# A minibinder against a dinitrogenase iron-molybdenum cofactor biosynthesis domain

The target was a dinitrogenase iron-molybdenum cofactor biosynthesis domain-containing protein from Sulfurospirillum.

Target sequence: MIAVPVKTEKGDVIAPLFGKANYFSLIDAQGHIATRECSVQGGMNVVPWLQNLGVKTVLLNHVGEKPFHALLGAGIDIYYVGKERIMLKEALDQLHKGTLEKVTVMNYMKLLGDDGDHHDSGGCGCGH

Starting minibinder: PSESEINEILIKEVLEKIEEYERLIKNGNIEELRRLAKEVKGMIEEVRKRGYSDDKMEDVLERLFLLLDKIEDRIEELEAAAR

A model of the two together, with the target as the first chain:
Amino acid sequence: MIAVPVKTEKGDVIAPLFGKANYFSLIDAQGHIATRECSVQGGMNVVPWLQNLGVKTVLLNHVGEKPFHALLGAGIDIYYVGKERIMLKEALDQLHKGTLEKVTVMNYMKLLGDDGDHHDSGGCGCGH
Amino acid sequence: PSESEINEILIKEVLEKIEEYERLIKNGNIEELRRLAKEVKGMIEEVRKRGYSDDKMEDVLERLFLLLDKIEDRIEELEAAAR
């Protein structure tokens, strides 16, 4: 089961903050989508709530470091949908095409945290 | 200056910008709002460099993400109205 934080009960736009989302859209193996109101607040409380629903995968925009580690510790895969506003339908299309980046301890800081390539000068890739 | 002092200065500066930008959303045109969104994205990157492990900096970061979301809502409203 895939869970995605969404801004409204309609499940159209992905919510910017995992731990502050009022709704989650749940996608089963057949692609059926059901949007549920999240009854807990704070990312550390959302993770066990998702576990109890049988969630194995989350698509998200931003997640704090503590809830990120809690998701991984729960065996929940994390996919990053990018910095820009995105609709649920588009994010699911990107997941199925394999174009979303899976978030791991190796890339969390690059994707969602500190850039990491500031003053060490060796091998900097920030071309802009 | 200590890391704590640098973070407090950054927090204060960013909170002042958030309040300023929230006022600008109401009266901005689409071009101005796109510029504000770009600046908010820059502030998000600056906060990430300093404080993702500090509760105060995490709160500021969350406020920046919510501000960006409000700007994008306003842009969509104005684009819809332009039809």

All structures and effects on binding described here were computed, not measured, and each verdict reflects how a structure prediction model scored the interface.

## The binder's second and third helices

The first mutant carried the swap V60A and was level with the starting design by the score. Binder position 60, in the third helix, had no consistent contact with the target as either valine or alanine, so trimming it removed nothing from the interface. The starting design remained the incumbent, the best so far and the basis for the next mutant.

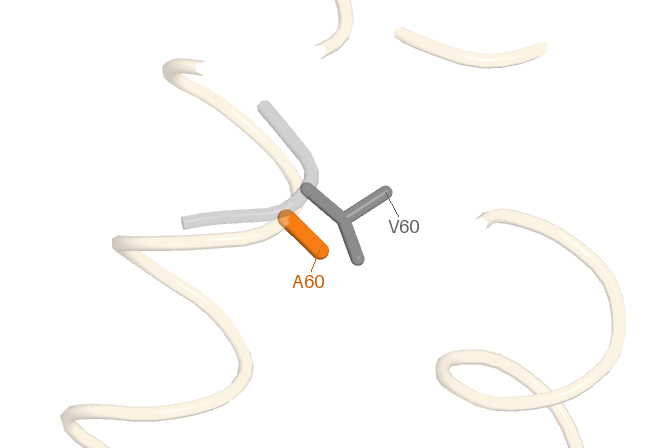
The V60A site, with no target residue near enough to draw; in the close-ups the old side chain is gray, the new one orange and target residues blue. These views use one predicted model apiece and draw its polar contacts as dashes; only those that persist from model to model count as bonds in the text.

The combination K41E, D69A, E72L and E76I was far inferior, and the model could not place it on the target with confidence. In the incumbent, binder Lys41 had formed a salt bridge with target Glu84, while binder Asp69, Glu72 and Glu76 had all paired with target Arg85. Asp69 had also bridged to target Lys7, rested against Pro16 and made a backbone hydrogen bond with Arg85. Reversing one charge and deleting three probably dismantled too much of this network, though no single swap could be blamed.

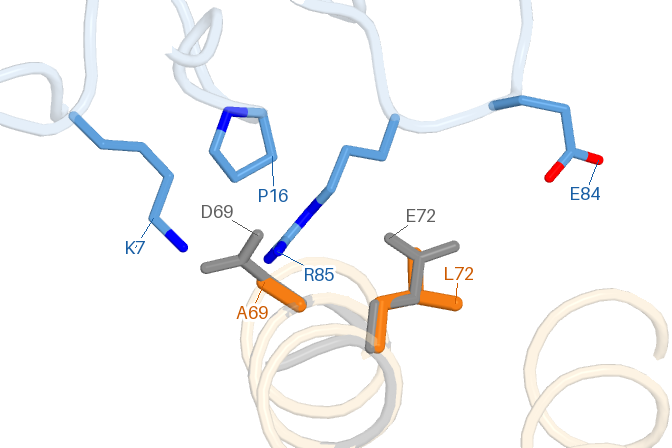
D69A and E72L, laid onto the incumbent's pose, with target Lys7, Pro16, Glu84 and Arg85.

R48H, D55V, L66P and E76L together also scored far below the incumbent, with no reliable binding mode. Binder Arg48 had hydrogen-bonded to the backbone of target Leu112, binder Leu66 had lain against target Leu17, and binder Glu76 had paired with target Arg85. Binder Asp55 had only grazed target Lys66. Proline lacks the backbone NH that a helix needs, making L66P a plausible but unproven culprit.

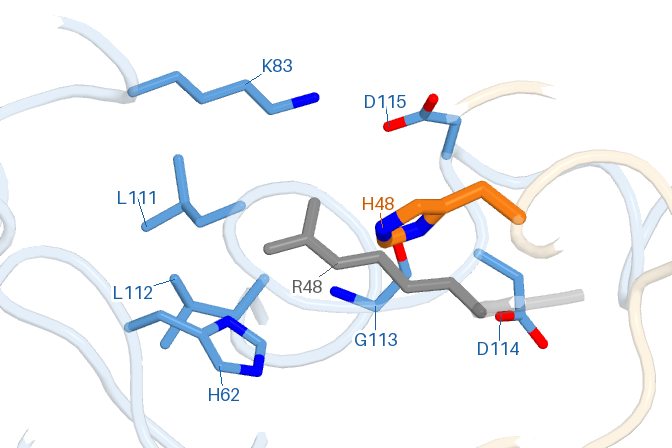
R48H with target His62, Lys83 and the stretch from Leu111 to Asp115.

A mutant with R48H, E58L, L61W and F65Y was about equal to the incumbent by the score and was not kept. Its pose shifted. Binder His48 only brushed the target around Leu112 and Gly113, without arginine's hydrogen bond, and Leu58 gave up glutamate's faint contact with target His62 and Gly64. Meanwhile binder Trp61 spread across target Leu17, His62 and Val63, where leucine had just reached His62. Binder Tyr65 kept phenylalanine's partners, Leu17 and His62. Gains and losses may have cancelled.

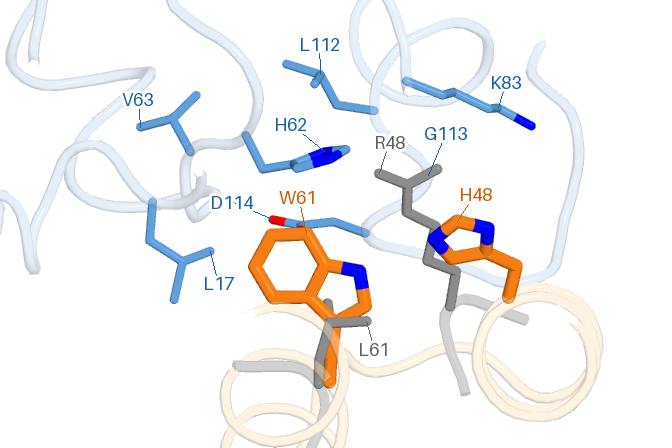
R48H and L61W with target residues including Leu17, His62, Val63, Leu112 and Gly113.

On its own, R48L was inferior by the score, and its placement was uncertain. Binder Arg48, in the second helix, had lain along target Leu112 and Gly113 while hydrogen-bonding to the Leu112 backbone. Leucine removed a possible repulsion from target Lys83, but its side chain cannot donate a hydrogen bond. Arginine's reach and polar tip seemed to be worth more than the cost of the neighboring positive charge.

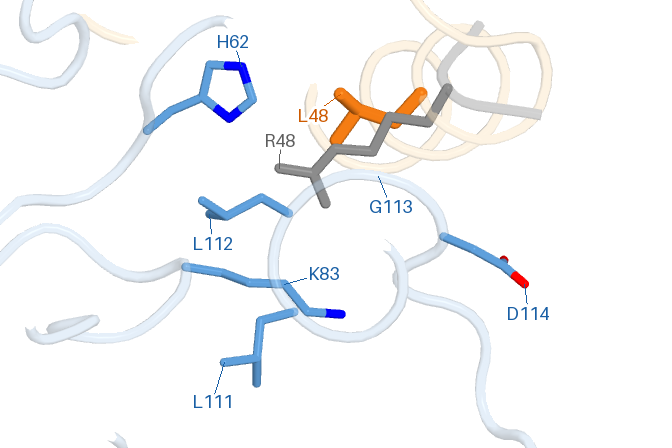
R48L with target His62, Lys83 and Leu111 through Asp114.

## The connecting loop and the charged rim

The set E39R, G51A, S53G and E76I proved far superior by the score and became the incumbent. Binder position 39 stayed clear of the target, and Ile76 still leaned on target Arg85 despite losing glutamate's salt bridge. The new contacts clustered around the loop between the binder's second and third helices, where positions 51 and 53 had previously had no regular partner. Ala51 now lightly touched target Glu65, and Gly53 made a backbone hydrogen bond to it.

Two unchanged binder residues also gained: Tyr52 hydrogen-bonded to target His69, and Asp55 formed a salt bridge with target Lys66. Glycine permits backbone angles that other residues disfavor, so the loop may have settled more closely against this target helix. The four swaps came together, however, and the credit could not be divided.

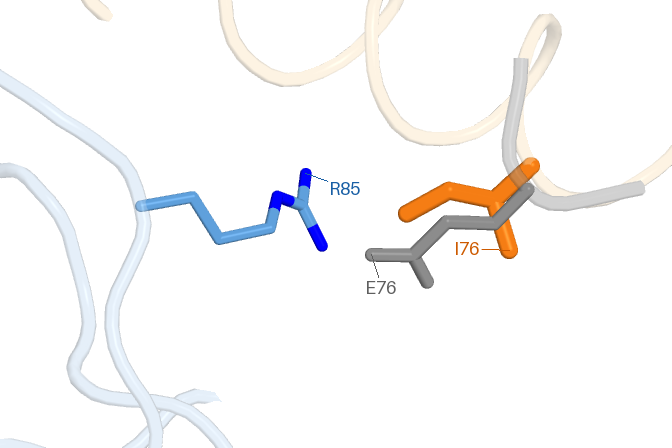
E76I beside target Arg85.

With K41R, E45H, E58N and L66E, the design was inferior to the new incumbent. Binder Arg41 preserved the salt bridge to target Glu84, but His45 traded glutamate's bridge to target Lys83 for a hydrogen bond to Asp115. Binder Asn58 bonded to target Glu65, whereas glutamate had bonded to His62. Binder Glu66 stayed against target Leu17 and added a bridge to Lys20, while binder Asp55 came near the like-charged target Glu65. The new polar contacts evidently did not compensate, perhaps partly because a carboxylate is a poor neighbor for leucine.

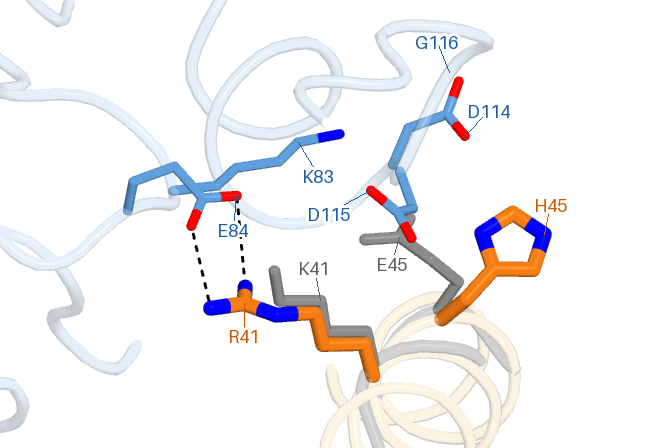
E45H and K41R with target Lys83, Glu84, Asp114, Asp115 and Gly116.

## Around target Leu17 and His62

The single swap F65Y was superior by the score and was carried forward. Binder Tyr65, in the third helix, sat against target Leu17 and His62 just as phenylalanine had. Its hydroxyl may have suited the partly polar surroundings while the ring preserved the nonpolar contact. No new hydrogen bond was seen, so the contacts alone did not explain the gain.

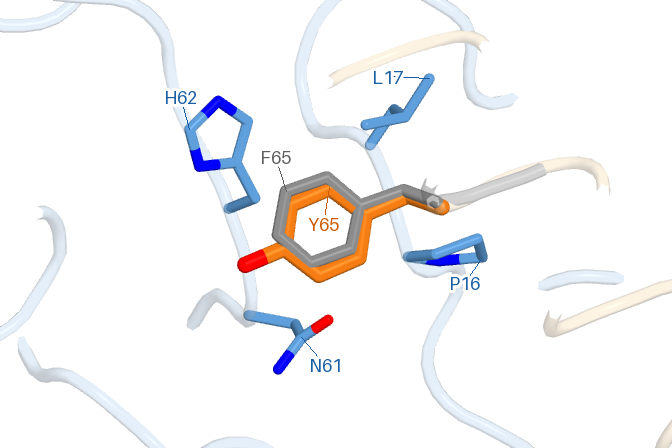
F65Y with target Pro16, Leu17, Asn61 and His62.

L61I left the design far inferior to the incumbent. Binder Leu61 had by now settled against target His62, which isoleucine scarcely reached. Further away, binder Arg48 lost its hydrogen bond to the backbone of target Leu111, and binder Tyr52 lost both its contact with target Glu65 and its bond to His69. Isoleucine matches leucine in size but branches closer to the backbone. Since tryptophan had been accommodated in an earlier mutant, poor reach or shape seemed a likelier cause than any strict need for leucine.

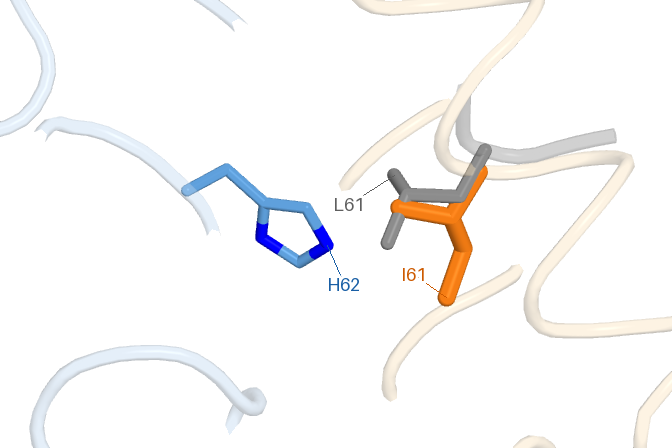
L61I beside target His62.

## The patch at target Lys7 and Arg85

Combining E58R, L66F, D73E and I76V gave a far inferior score and no dependable pose. In the incumbent, binder Glu58 had hydrogen-bonded to target His62, and binder Leu66 had touched target Leu17. Binder Asp73 had bridged target Lys7 and Arg85, with binder Ile76 resting on Arg85. Three of the swaps kept the general chemistry but altered size, and the other reversed a charge; their separate effects were unresolved.

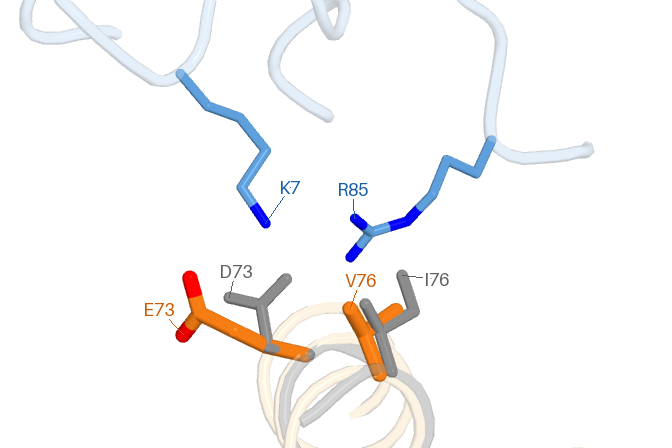
D73E and I76V, superimposed on the incumbent's pose, with target Lys7 and Arg85.

D73N alone was far inferior by the score, and the model no longer settled on a convincing complex. Asparagine has nearly the shape of aspartate but no charge, so it could not maintain the salt bridges from binder position 73 to target Lys7 and Arg85. This was good evidence that the negative charge mattered here, whereas the one at binder position 76 had been dispensable in the mutant that carried the loop swaps.

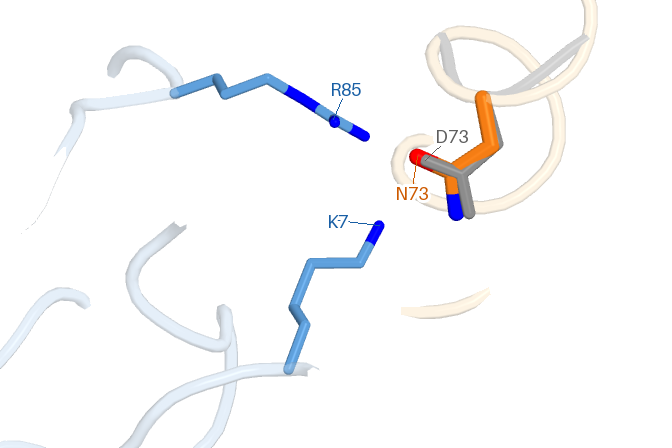
D73N, overlaid on the incumbent's pose, with target Lys7 and Arg85.

## Target Lys66 and the flanking contacts

The score put D55T below the incumbent. Binder Asp55, early in the third helix, had paired with target Lys66 while lying near the like-charged Glu65. Threonine relieved that apparent repulsion but made only glancing contact with Lys66. The salt bridge therefore seemed to outweigh the unfavorable neighbor.

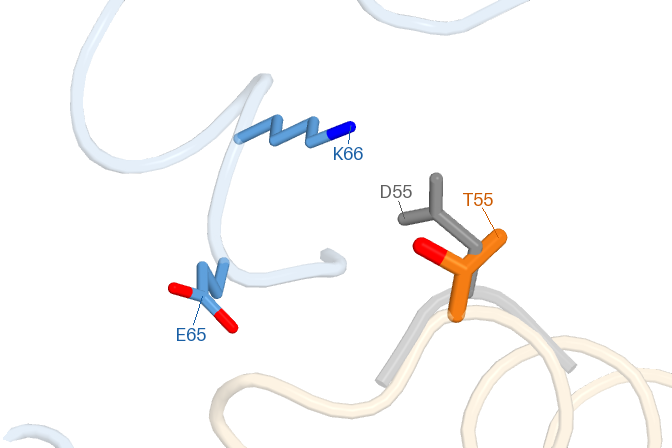
D55T with target Glu65 and Lys66.

A mutant bearing K41R, E45Q, G53R and L66V came out far inferior. Binder Arg41 kept the bridge to target Glu84 and added a hydrogen bond to the Lys83 backbone, but Gln45 lost the bridge to Lys83. The shorter binder Val66 hardly reached target Leu17. Binder Arg53 only skimmed target Glu65 and Met109, and the adjacent Tyr52 lost its contacts with target Glu65, His69 and Tyr108. Replacing glycine may have unseated the loop, although the other losses could also have contributed.

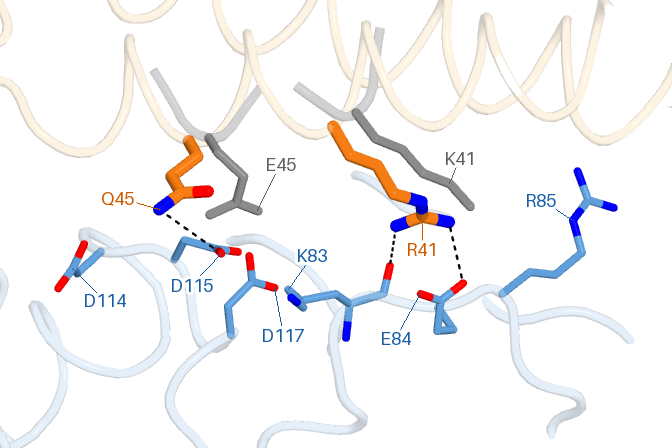
E45Q and K41R with target Lys83, Glu84, Arg85, Asp114, Asp115 and Asp117.

R48K, D55L, L61F and Y65M were jointly far inferior by the score. Binder Lys48 touched target Gly113 and Asp114 but made none of arginine's hydrogen bonds to the backbone of Leu111, Leu112 and Gly113. Binder Leu55 lost the bridge to target Lys66. Binder Phe61 stayed on target His62, while Met65 held only Leu17. Binder Tyr52 also parted from target His69 and Tyr108, and binder Glu58 lost its bond to His62. Keeping positive charge at 48 and nonpolar bulk at 65 had not preserved the specific interactions.

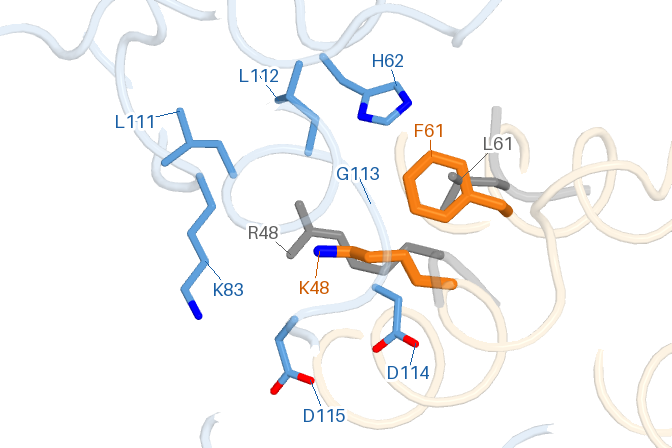
R48K and L61F with target His62, Lys83 and Leu111 through Asp115.

The swaps K49A, D55N, Y65R and D69L produced a far inferior mutant that could not be positioned with any certainty. They removed the side chain with which binder Lys49 had touched target Asp114, the charge with which Asp55 had paired with target Lys66, and the Tyr65 ring that had covered target Leu17 and His62. They also eliminated the binder Asp69 carboxylate between target Lys7 and Arg85. Any of these losses might have contributed.

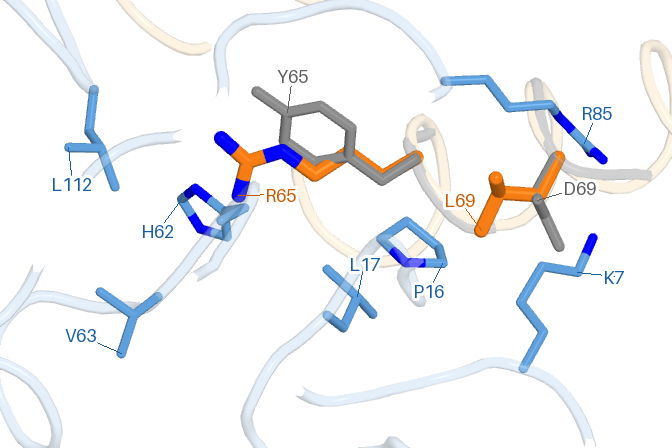
D69L and Y65R, mapped onto the incumbent's pose, with target residues including Lys7, Pro16, Leu17, His62 and Arg85.

E58R, L61I, E72K and D73N likewise ranked far beneath the incumbent, without a trustworthy pose. L61I and D73N had each been very costly alone, which probably sufficed to explain the result. In addition, binder Lys72 replaced an acidic partner of target Arg85 with a like charge, and Arg58 replaced the glutamate that had bonded to target His62.

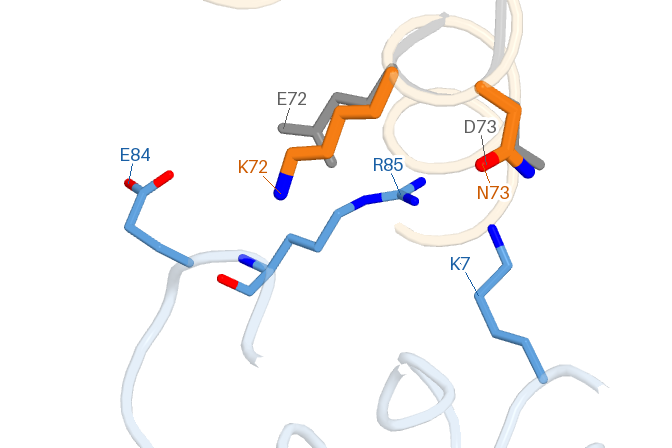
D73N and E72K, placed on the incumbent's pose, with target Lys7, Glu84 and Arg85.

## The interface as a whole

The best design overall was the F65Y mutant, which also retained E39R, G51A, S53G and E76I. It was far superior to the starting design by the score, and its interface was predicted with confidence.

Final sequence: PSESEINEILIKEVLEKIEEYERLIKNGNIEELRRLAKRVKGMIEEVRKRAYGDDKMEDVLERLYLLLDKIEDRIIELEAAAR

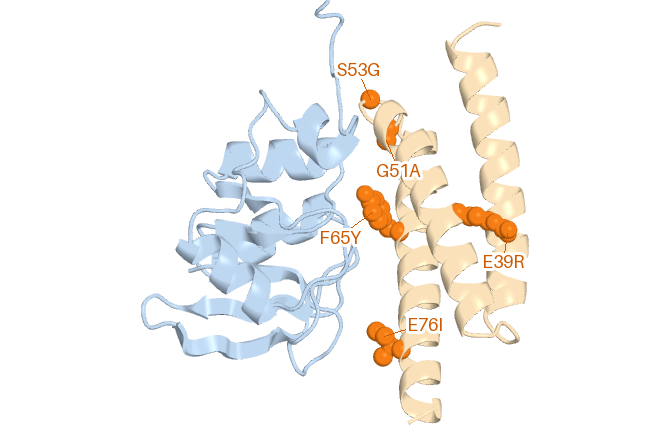
The final complex, with the target pale blue, the binder pale orange and the side chains that differ from the start shown as orange spheres.

The predictions favored an acidic cluster facing target Lys7 and Arg85, made of binder Asp69, Glu72 and Asp73. Only Asp73 was tested alone, and nonpolar isoleucine was acceptable at 76. Around target Leu17 and His62, they favored tyrosine over phenylalanine at binder position 65 and leucine over isoleucine at 61, with Leu66 alongside and Glu58 bonding to His62.

Elsewhere, the modelled target preferred binder Arg48 for hydrogen bonds to its backbone at Leu111 to Gly113, and binder Asp55 opposite its Lys66. The favored binder loop, with Ala51 and Gly53, set Tyr52 against target Glu65, His69, Tyr108 and Met109. Salt bridges from binder Lys41, Glu45 and Glu62 to target Glu84, Lys83 and Lys20 completed the interface, though none was tested in isolation.

The predictions argued against neutralizing binder Asp73 or Asp55, putting leucine at 48 or isoleucine at 61, and, less directly, making swaps that dislodged Tyr52. They also cautioned against giving up a salt bridge or hydrogen bond merely to escape a nearby like charge.